Designing a minibinder for a phosphomannose isomerase cupin domain

The target is the C-terminal cupin domain of a type II phosphomannose isomerase.

Target sequence: MAENTLSNPISNIYFESRPWGNFTQYTHDVLSTVKVIEIKGGEILSLQLHHFRDELWVALDEGIVAEAAGQKHFLSPGETLFVPRETKHRLSASKTARVLEIAFGKFDENDIVRFEDKYGREKESVQPN

Starting binder sequence: NEEEEQEYLRQKAAKLFLGGIQQMYKTGKMSDEKYNEVSEKESELLQKKQYKEAIKLIYEALQ

A model of the two together, with the target as the first chain:
Amino acid sequence: MAENTLSNPISNIYFESRPWGNFTQYTHDVLSTVKVIEIKGGEILSLQLHHFRDELWVALDEGIVAEAAGQKHFLSPGETLFVPRETKHRLSASKTARVLEIAFGKFDENDIVRFEDKYGREKESVQPN
Amino acid sequence: NEEEEQEYLRQKAAKLFLGGIQQMYKTGKMSDEKYNEVSEKESELLQKKQYKEAIKLIYEALQ
């Protein structure tokens, strides 16, 4: 893993086929905080990092652009990107789209460093992405 | 072991940054320019696993 310098929980992603379809399991018995982020088309979130949590992004819709460690990833539905702690990252959307975000470990809203923010929130630690 | 020592140092640097530098900035005790300089340098050092250097940077900036 070229971008992974810590233990990477993405190796625990489990896919199973069944007669009715399939499922993908992203976690198993780990502390996590899960949310769905909806980004309006043309909008861009903060460039930020966290010191004490890793994040997994799962694109739910077309149009998600995920940036991590200075590289842009254009995600199709179902595709993922793992963001290790200490990694600058940013989400944007070319059209209104959703991302499932799984944050691993203790979730501390104060554990955020913003480097660029379209809305001028660089000093704030409790604002949403 | 070496992995445990490195993780200890990483956590120490991160805690000092969030509890020191970030707090100074949020309370108006550090300029935007200084905060941006320290936060960029700290993130680069952590990415390179230069944790002792990051701790030194933070202590110097807190003075």

All structures and outcomes here are computed predictions, and none has been tested experimentally.

Candidate 1. Q: The starting binder is the first reference. Its Ala14, in helix 1, rests against the target's His51 and Phe52. What does mutating Ala14 to Leu do?

A: It is predicted to destabilize the complex greatly. The binder can no longer be placed reliably, probably because this snug spot has no room for leucine.

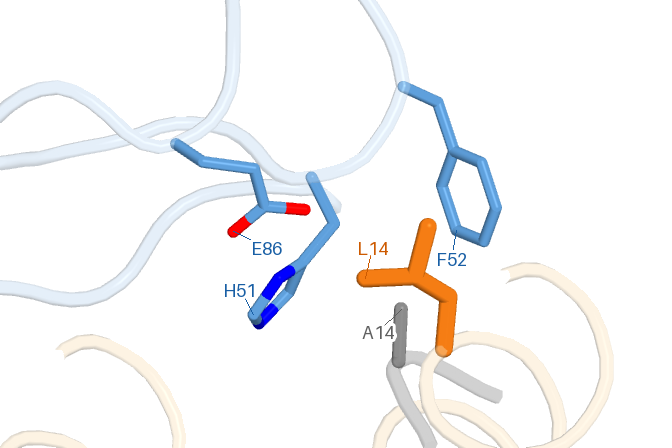
Ala14 to Leu near His51, Phe52 and Glu86, with the old side chain gray, the new one orange and target residues blue. Dashes in these pictures mark polar contacts in a single prediction; some don't hold up in repeat predictions, and the text doesn't count them.

Candidate 2. Q: Glu40, in the binder's helix 2, forms a salt bridge with the target's Lys88 and touches its Phe115. How does Glu40 to Asp fare?

A: This is a poorer predicted binder, and its position on the target is uncertain. The shorter side chain may hold its charge in a less suitable place.

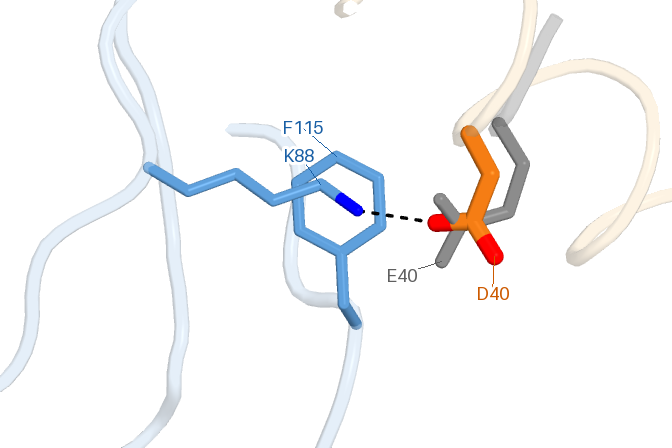
Glu40 to Asp, with target Lys88 and Phe115.

Candidate 3. Q: The binder's Ser43, in helix 2, lies against target Phe115. What follows from Ser43 to Tyr?

A: The predicted effect is positive, and this candidate becomes the reference. Tyr43 reaches target Leu49 and Lys88, while binder Arg10 settles closer against target Glu86. The ring probably covers surface that serine left open.

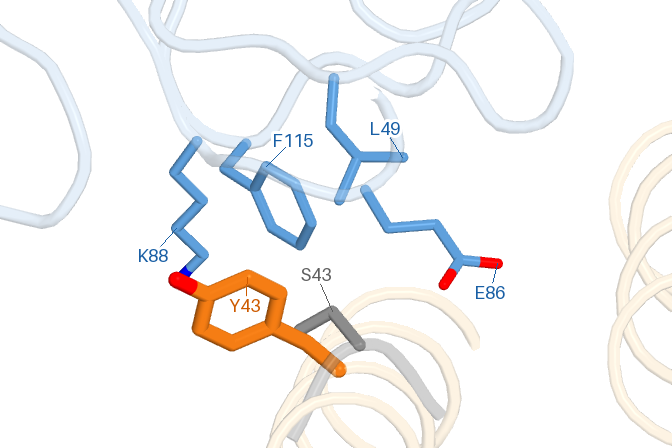
Ser43 to Tyr, with target Leu49, Glu86, Lys88 and Phe115.

Candidate 4. Q: Binder Glu40 still pairs with target Lys88 and touches Phe115. What about Glu40 to Ala?

A: Predicted binding is essentially unchanged, and the reference stays. Ala40 makes no lasting contact with the target, so the salt bridge seems dispensable here, perhaps because water competes for both charges.

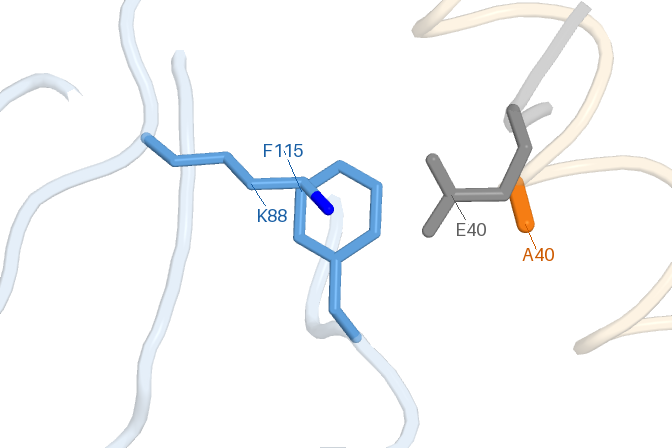
Glu40 to Ala, with target Lys88 and Phe115.

Candidate 5. Q: Gln47, in the binder's helix 2, hydrogen bonds to the backbone of target Glu86. What is the effect of Gln47 to Met?

A: The predicted effect is strongly negative. Met47 lies against Glu86 but has no amide to make the bond, suggesting that nonpolar contact is a poor substitute here.

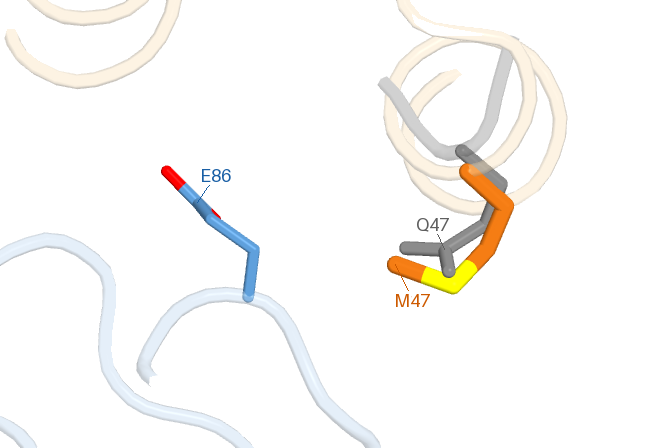
Gln47 to Met, with target Glu86.

Candidate 6. Q: Binder Arg10, in helix 1, lies against target Glu86 in a salt bridge, hydrogen bonds to the His51 backbone and sits near the like-charged Arg85. How does Arg10 to Glu compare?

A: It is a far poorer predicted binder, with no dependable placement on the target. Glutamate cannot donate the hydrogen bond, and repulsion from Glu86 likely outweighs any attraction to Arg85.

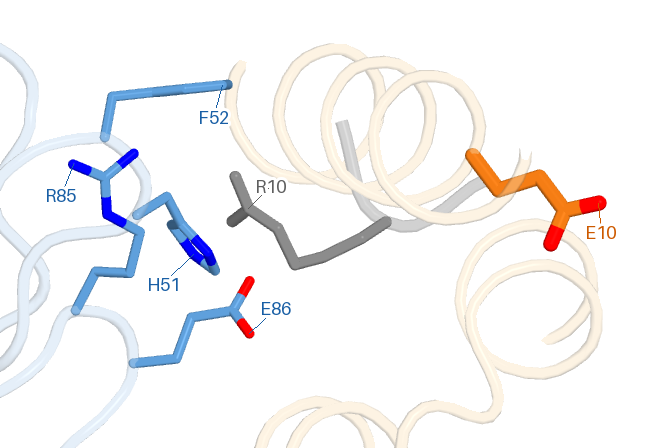
Arg10 to Glu, laid onto the reference pose, with target His51, Phe52, Arg85 and Glu86.

Candidate 7. Q: Binder Arg10 links target His51 and Glu86, while Tyr35, in helix 2, only grazes target Val113. What happens with Arg10 to Leu and Tyr35 to Val together?

A: The predicted effect is neutral, and neither mutation is kept. Leu10 just brushes target Glu86, as Val35 does Arg114. The binder shifts: Tyr25 and Ser39 engage target Arg114 and Asn36 meets Phe115, while Gln11, Gln22 and Tyr25 lose their earlier partners. The new contacts may offset the losses, though the two mutations cannot be judged separately.

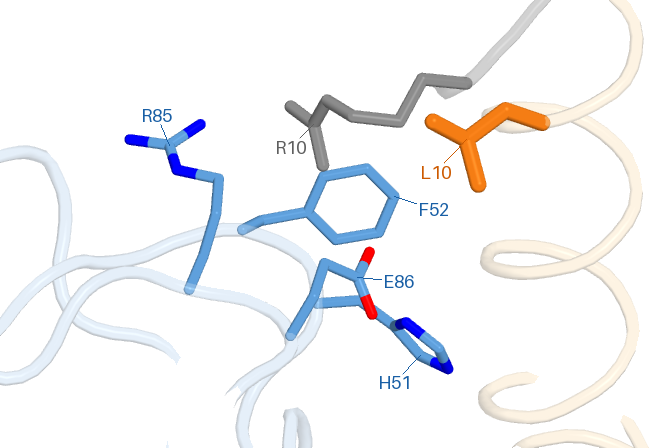
Arg10 to Leu, with target His51, Phe52, Arg85 and Glu86.

Candidate 8. Q: Gln22, in the binder's helix 1, hydrogen bonds to the backbone of target Ile112. What comes of Gln22 to Met?

A: The mutation is predicted to stabilize the complex and enters the reference. Met22 trades the bond for nonpolar contact with target Val113. In helix 2, Tyr35 bonds to the target's Arg114 backbone, Ser39 meets Phe115 and Tyr43 meets Thr87, so the benefit may come from better seating overall.

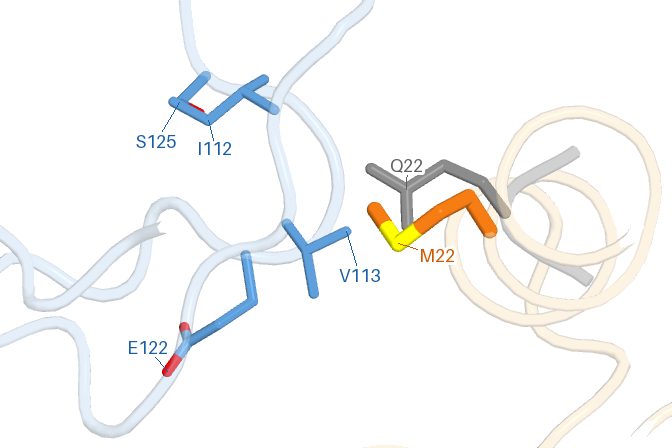
Gln22 to Met, with target Ile112, Val113, Glu122 and Ser125.

Candidate 9. Q: The binder's Lys26, in helix 1, lies alongside target Lys123. How does Lys26 to Gln turn out?

A: The candidate is a much poorer predicted binder. Gln26 has no steady partner, and binder Arg10 and Leu46 lose their close fit against target Glu86. Removing a like charge might seem helpful, and the contacts do not readily explain so large a loss.

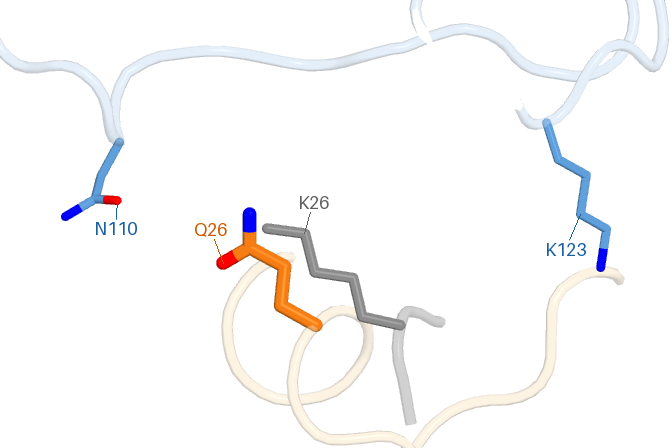
Lys26 to Gln, with target Asn110 and Lys123.

Candidate 10. Q: Binder Gln47 donates a hydrogen bond to the target's Glu86 backbone. What does Gln47 to Asn do?

A: It is predicted to destabilize the complex severely. Asn47 hardly reaches Glu86, and binder Met22 leaves target Val113. Taken with the methionine result, this suggests that the reference needs both glutamine's amide and its length.

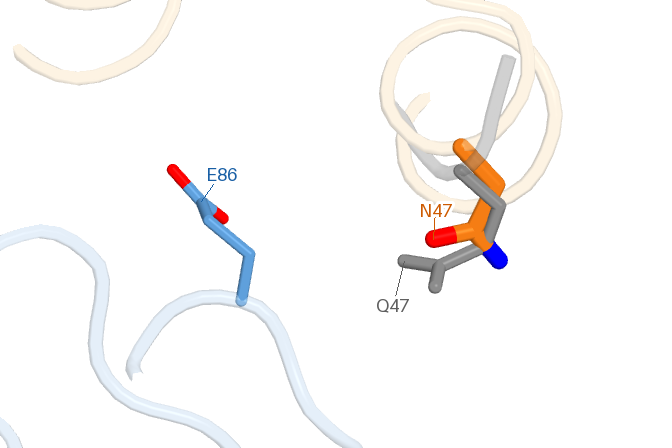
Gln47 to Asn, with target Glu86.

Candidate 11. Q: With Met22 and Tyr43 in the binder, Glu40 still forms its salt bridge to target Lys88. How does Glu40 to Asp fare in this setting?

A: The predicted effect is again negative, although Asp40 keeps the salt bridge. Since alanine was tolerated, aspartate's weak tendency to form helices is a plausible cause.

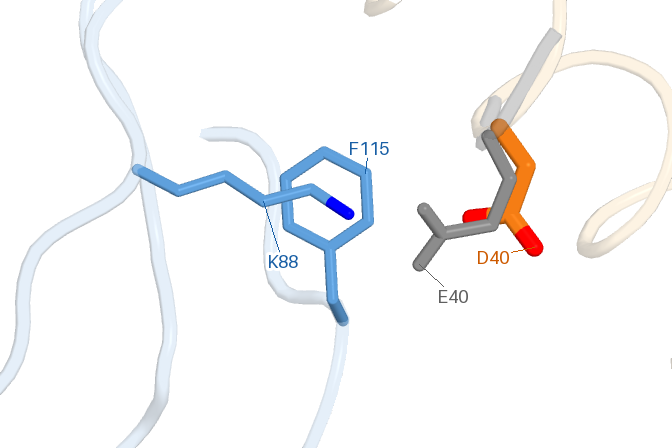
Glu40 to Asp, with target Lys88 and Phe115.

Candidate 12. Q: Phe17, in the binder's helix 1, rests on target Val113. What follows from Phe17 to Leu?

A: A far poorer predicted binder results. Leu17 still touches Val113, but binder Tyr43 loses target Thr87 and a hydrogen bond to the Lys88 backbone, and Leu46 loses Glu86. The larger ring may help hold helix 2 in position.

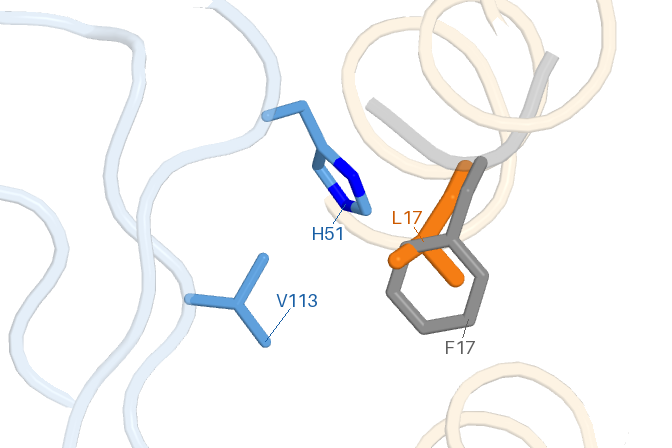
Phe17 to Leu, with target His51 and Val113.

Candidate 13. Q: Binder Leu18, in helix 1, contacts target His51, Phe52 and Asp111. What is the effect of Leu18 to Val?

A: It is predicted to destabilize the complex. Val18 keeps His51 and Phe52 but misses Asp111. Binder Phe17 and Glu42 gain contact with target His51, and Met22 with Ile112, yet Tyr35 and Tyr43 lose their bonds to the target backbone and Gln11 leaves Phe52. Valine is probably too short, and it also suits helices less well.

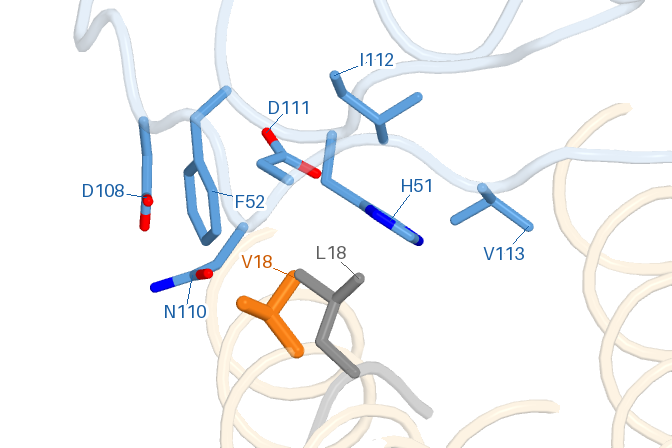
Leu18 to Val, with target His51, Phe52, Asp111 and nearby residues.

Candidate 14. Q: Lys15, in the binder's helix 1, only skims target Phe52. How does Lys15 to Glu compare?

A: Predicted binding stays about level, so the reference keeps lysine. Glu15 touches Phe52 just as lightly, although binder Tyr35 loses its bond to target Arg114. Charge seems to matter little at this peripheral position.

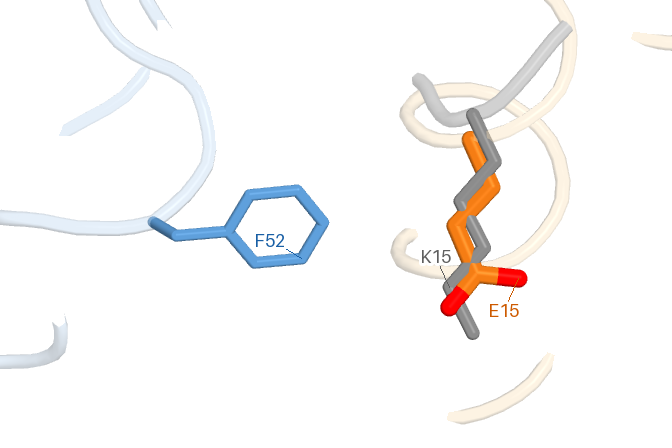
Lys15 to Glu, with target Phe52.

Candidate 15. Q: Binder Arg10 bonds to the target's His51 backbone and pairs with Glu86, while Ser39, in helix 2, touches target Phe115. What about Arg10 to Gln with Ser39 to Ala?

A: The predicted effect is sharply negative. Gln10 hydrogen bonds to Glu86 but lacks the salt bridge and the His51 bond, while Ala39 still touches Phe115. Binder Lys26 gains a bond to target Asn110, but Met22 loses Val113, and Tyr43 loses Thr87 and its Lys88 bond. Either mutation could be responsible, especially as candidate 7 tolerated losing arginine.

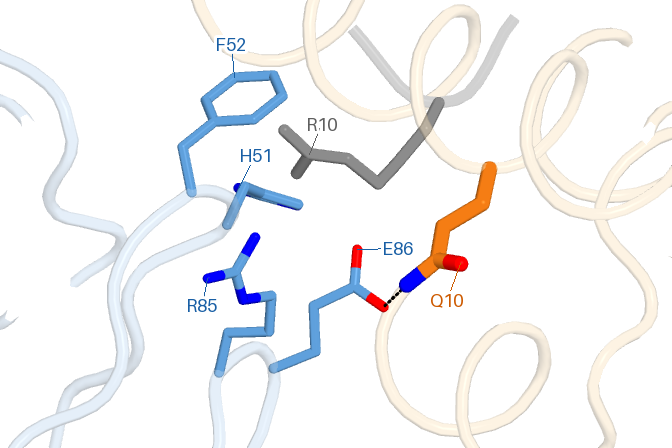
Arg10 to Gln, with target His51, Phe52, Arg85 and Glu86.

Candidate 16. Q: The binder's Met22 sits against target Val113. What does Met22 to Asn do?

A: It gives a better predicted binder, which becomes the reference. Asn22 restores the hydrogen bond to the target's Ile112 backbone. Binder Lys26, Asn36 and Ser39 engage target Asn110, Glu116 and the Arg114 backbone, respectively, while Tyr43 gives up Thr87 and its Lys88 bond. Being shorter than the original glutamine, asparagine may make the same bond with the binder seated closer.

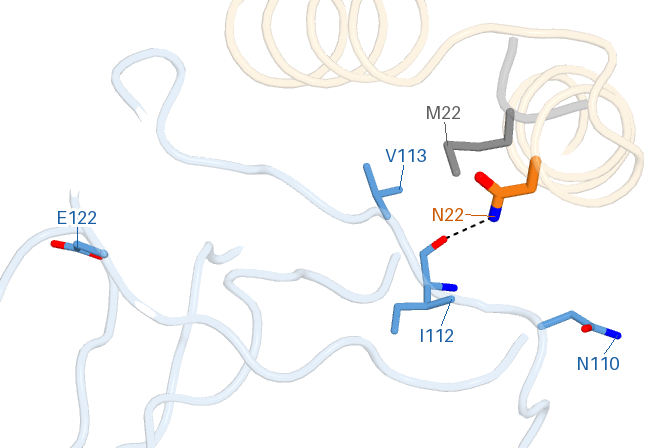
Met22 to Asn, with target Asn110, Ile112, Val113 and Glu122.

Candidate 17. Q: In the binder's helix 2, Glu42 hydrogen bonds to target His51, and Tyr43 contacts target Leu49, Lys88 and Phe115. How do Glu42 to Tyr and Tyr43 to Ala fare together?

A: The pair is predicted to stabilize the complex, and both are carried forward. Tyr42 keeps the His51 bond and lays its ring against His51 and Val113, while Ala43 retains only Phe115. Binder Leu46 gains target Leu49, though Lys15 and Leu18 leave Phe52 and Gln47 loses its Glu86 bond. The ring may be better placed at 42, but neither mutation was tested alone.

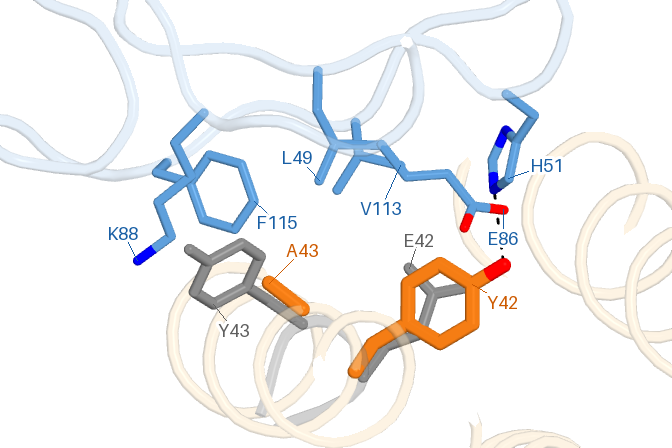
Glu42 to Tyr and Tyr43 to Ala, with target Leu49, His51, Glu86, Lys88, Val113 and Phe115.

Candidate 18. Q: Binder Ala43 touches target Phe115. What comes of Ala43 to Leu?

A: Predicted stability is much the same, so alanine stays. Leu43 adds target Leu49 and Lys88, but binder Leu46 loses Leu49. The two leucines may simply compete for the same surface.

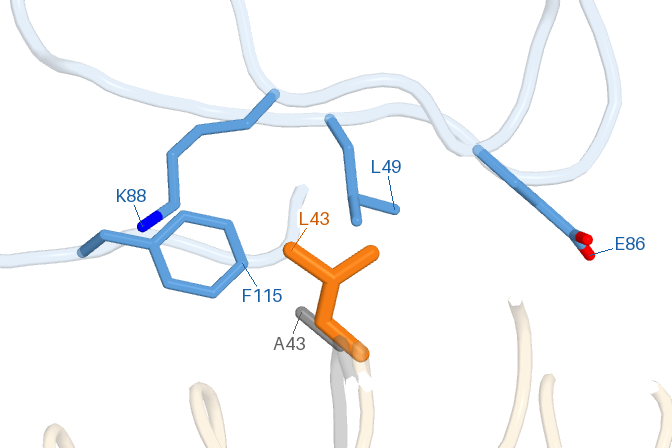
Ala43 to Leu, with target Leu49, Glu86, Lys88 and Phe115.

The best design is candidate 17, a far better predicted binder than the start, with a confidently modelled interface. Its net mutations are Gln22 to Asn, Glu42 to Tyr and Ser43 to Ala.

Final binder sequence: NEEEEQEYLRQKAAKLFLGGINQMYKTGKMSDEKYNEVSEKYAELLQKKQYKEAIKLIYEALQ

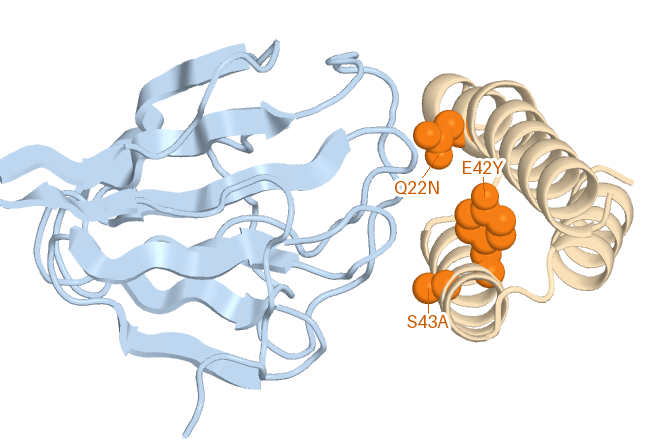
The final complex, with the target pale blue, the binder pale orange and side chains that differ from the start as orange spheres.

Against this target's loops, the predictions favor a close fit around His51, Phe52 and Val113. On the binder's helix 1, that means a small residue at 14, an aromatic ring at 17 and leucine's reach at 18, with Arg10 linking target His51 and Glu86. On helix 2, they favor Tyr42 against target His51 and Val113, combined with alanine or leucine at 43, and retain Leu46 against target Leu49 and Glu86.

The target's stretch from Ile112 to Glu116 offers backbone hydrogen bonds. Binder position 22 does best with asparagine's short amide, and the polar side chains of Tyr35, Asn36 and Ser39 make the other bonds in the final model.

The predictions disfavor leucine's bulk at binder position 14, smaller side chains at 17 and 18, glutamate at 10 and aspartate at 40. They also favor keeping Lys26 and Gln47, although both were tested only in earlier references and neither makes a steady contact in the final model. Binder positions 15 and 40 appear more forgiving, accepting glutamate and alanine, respectively.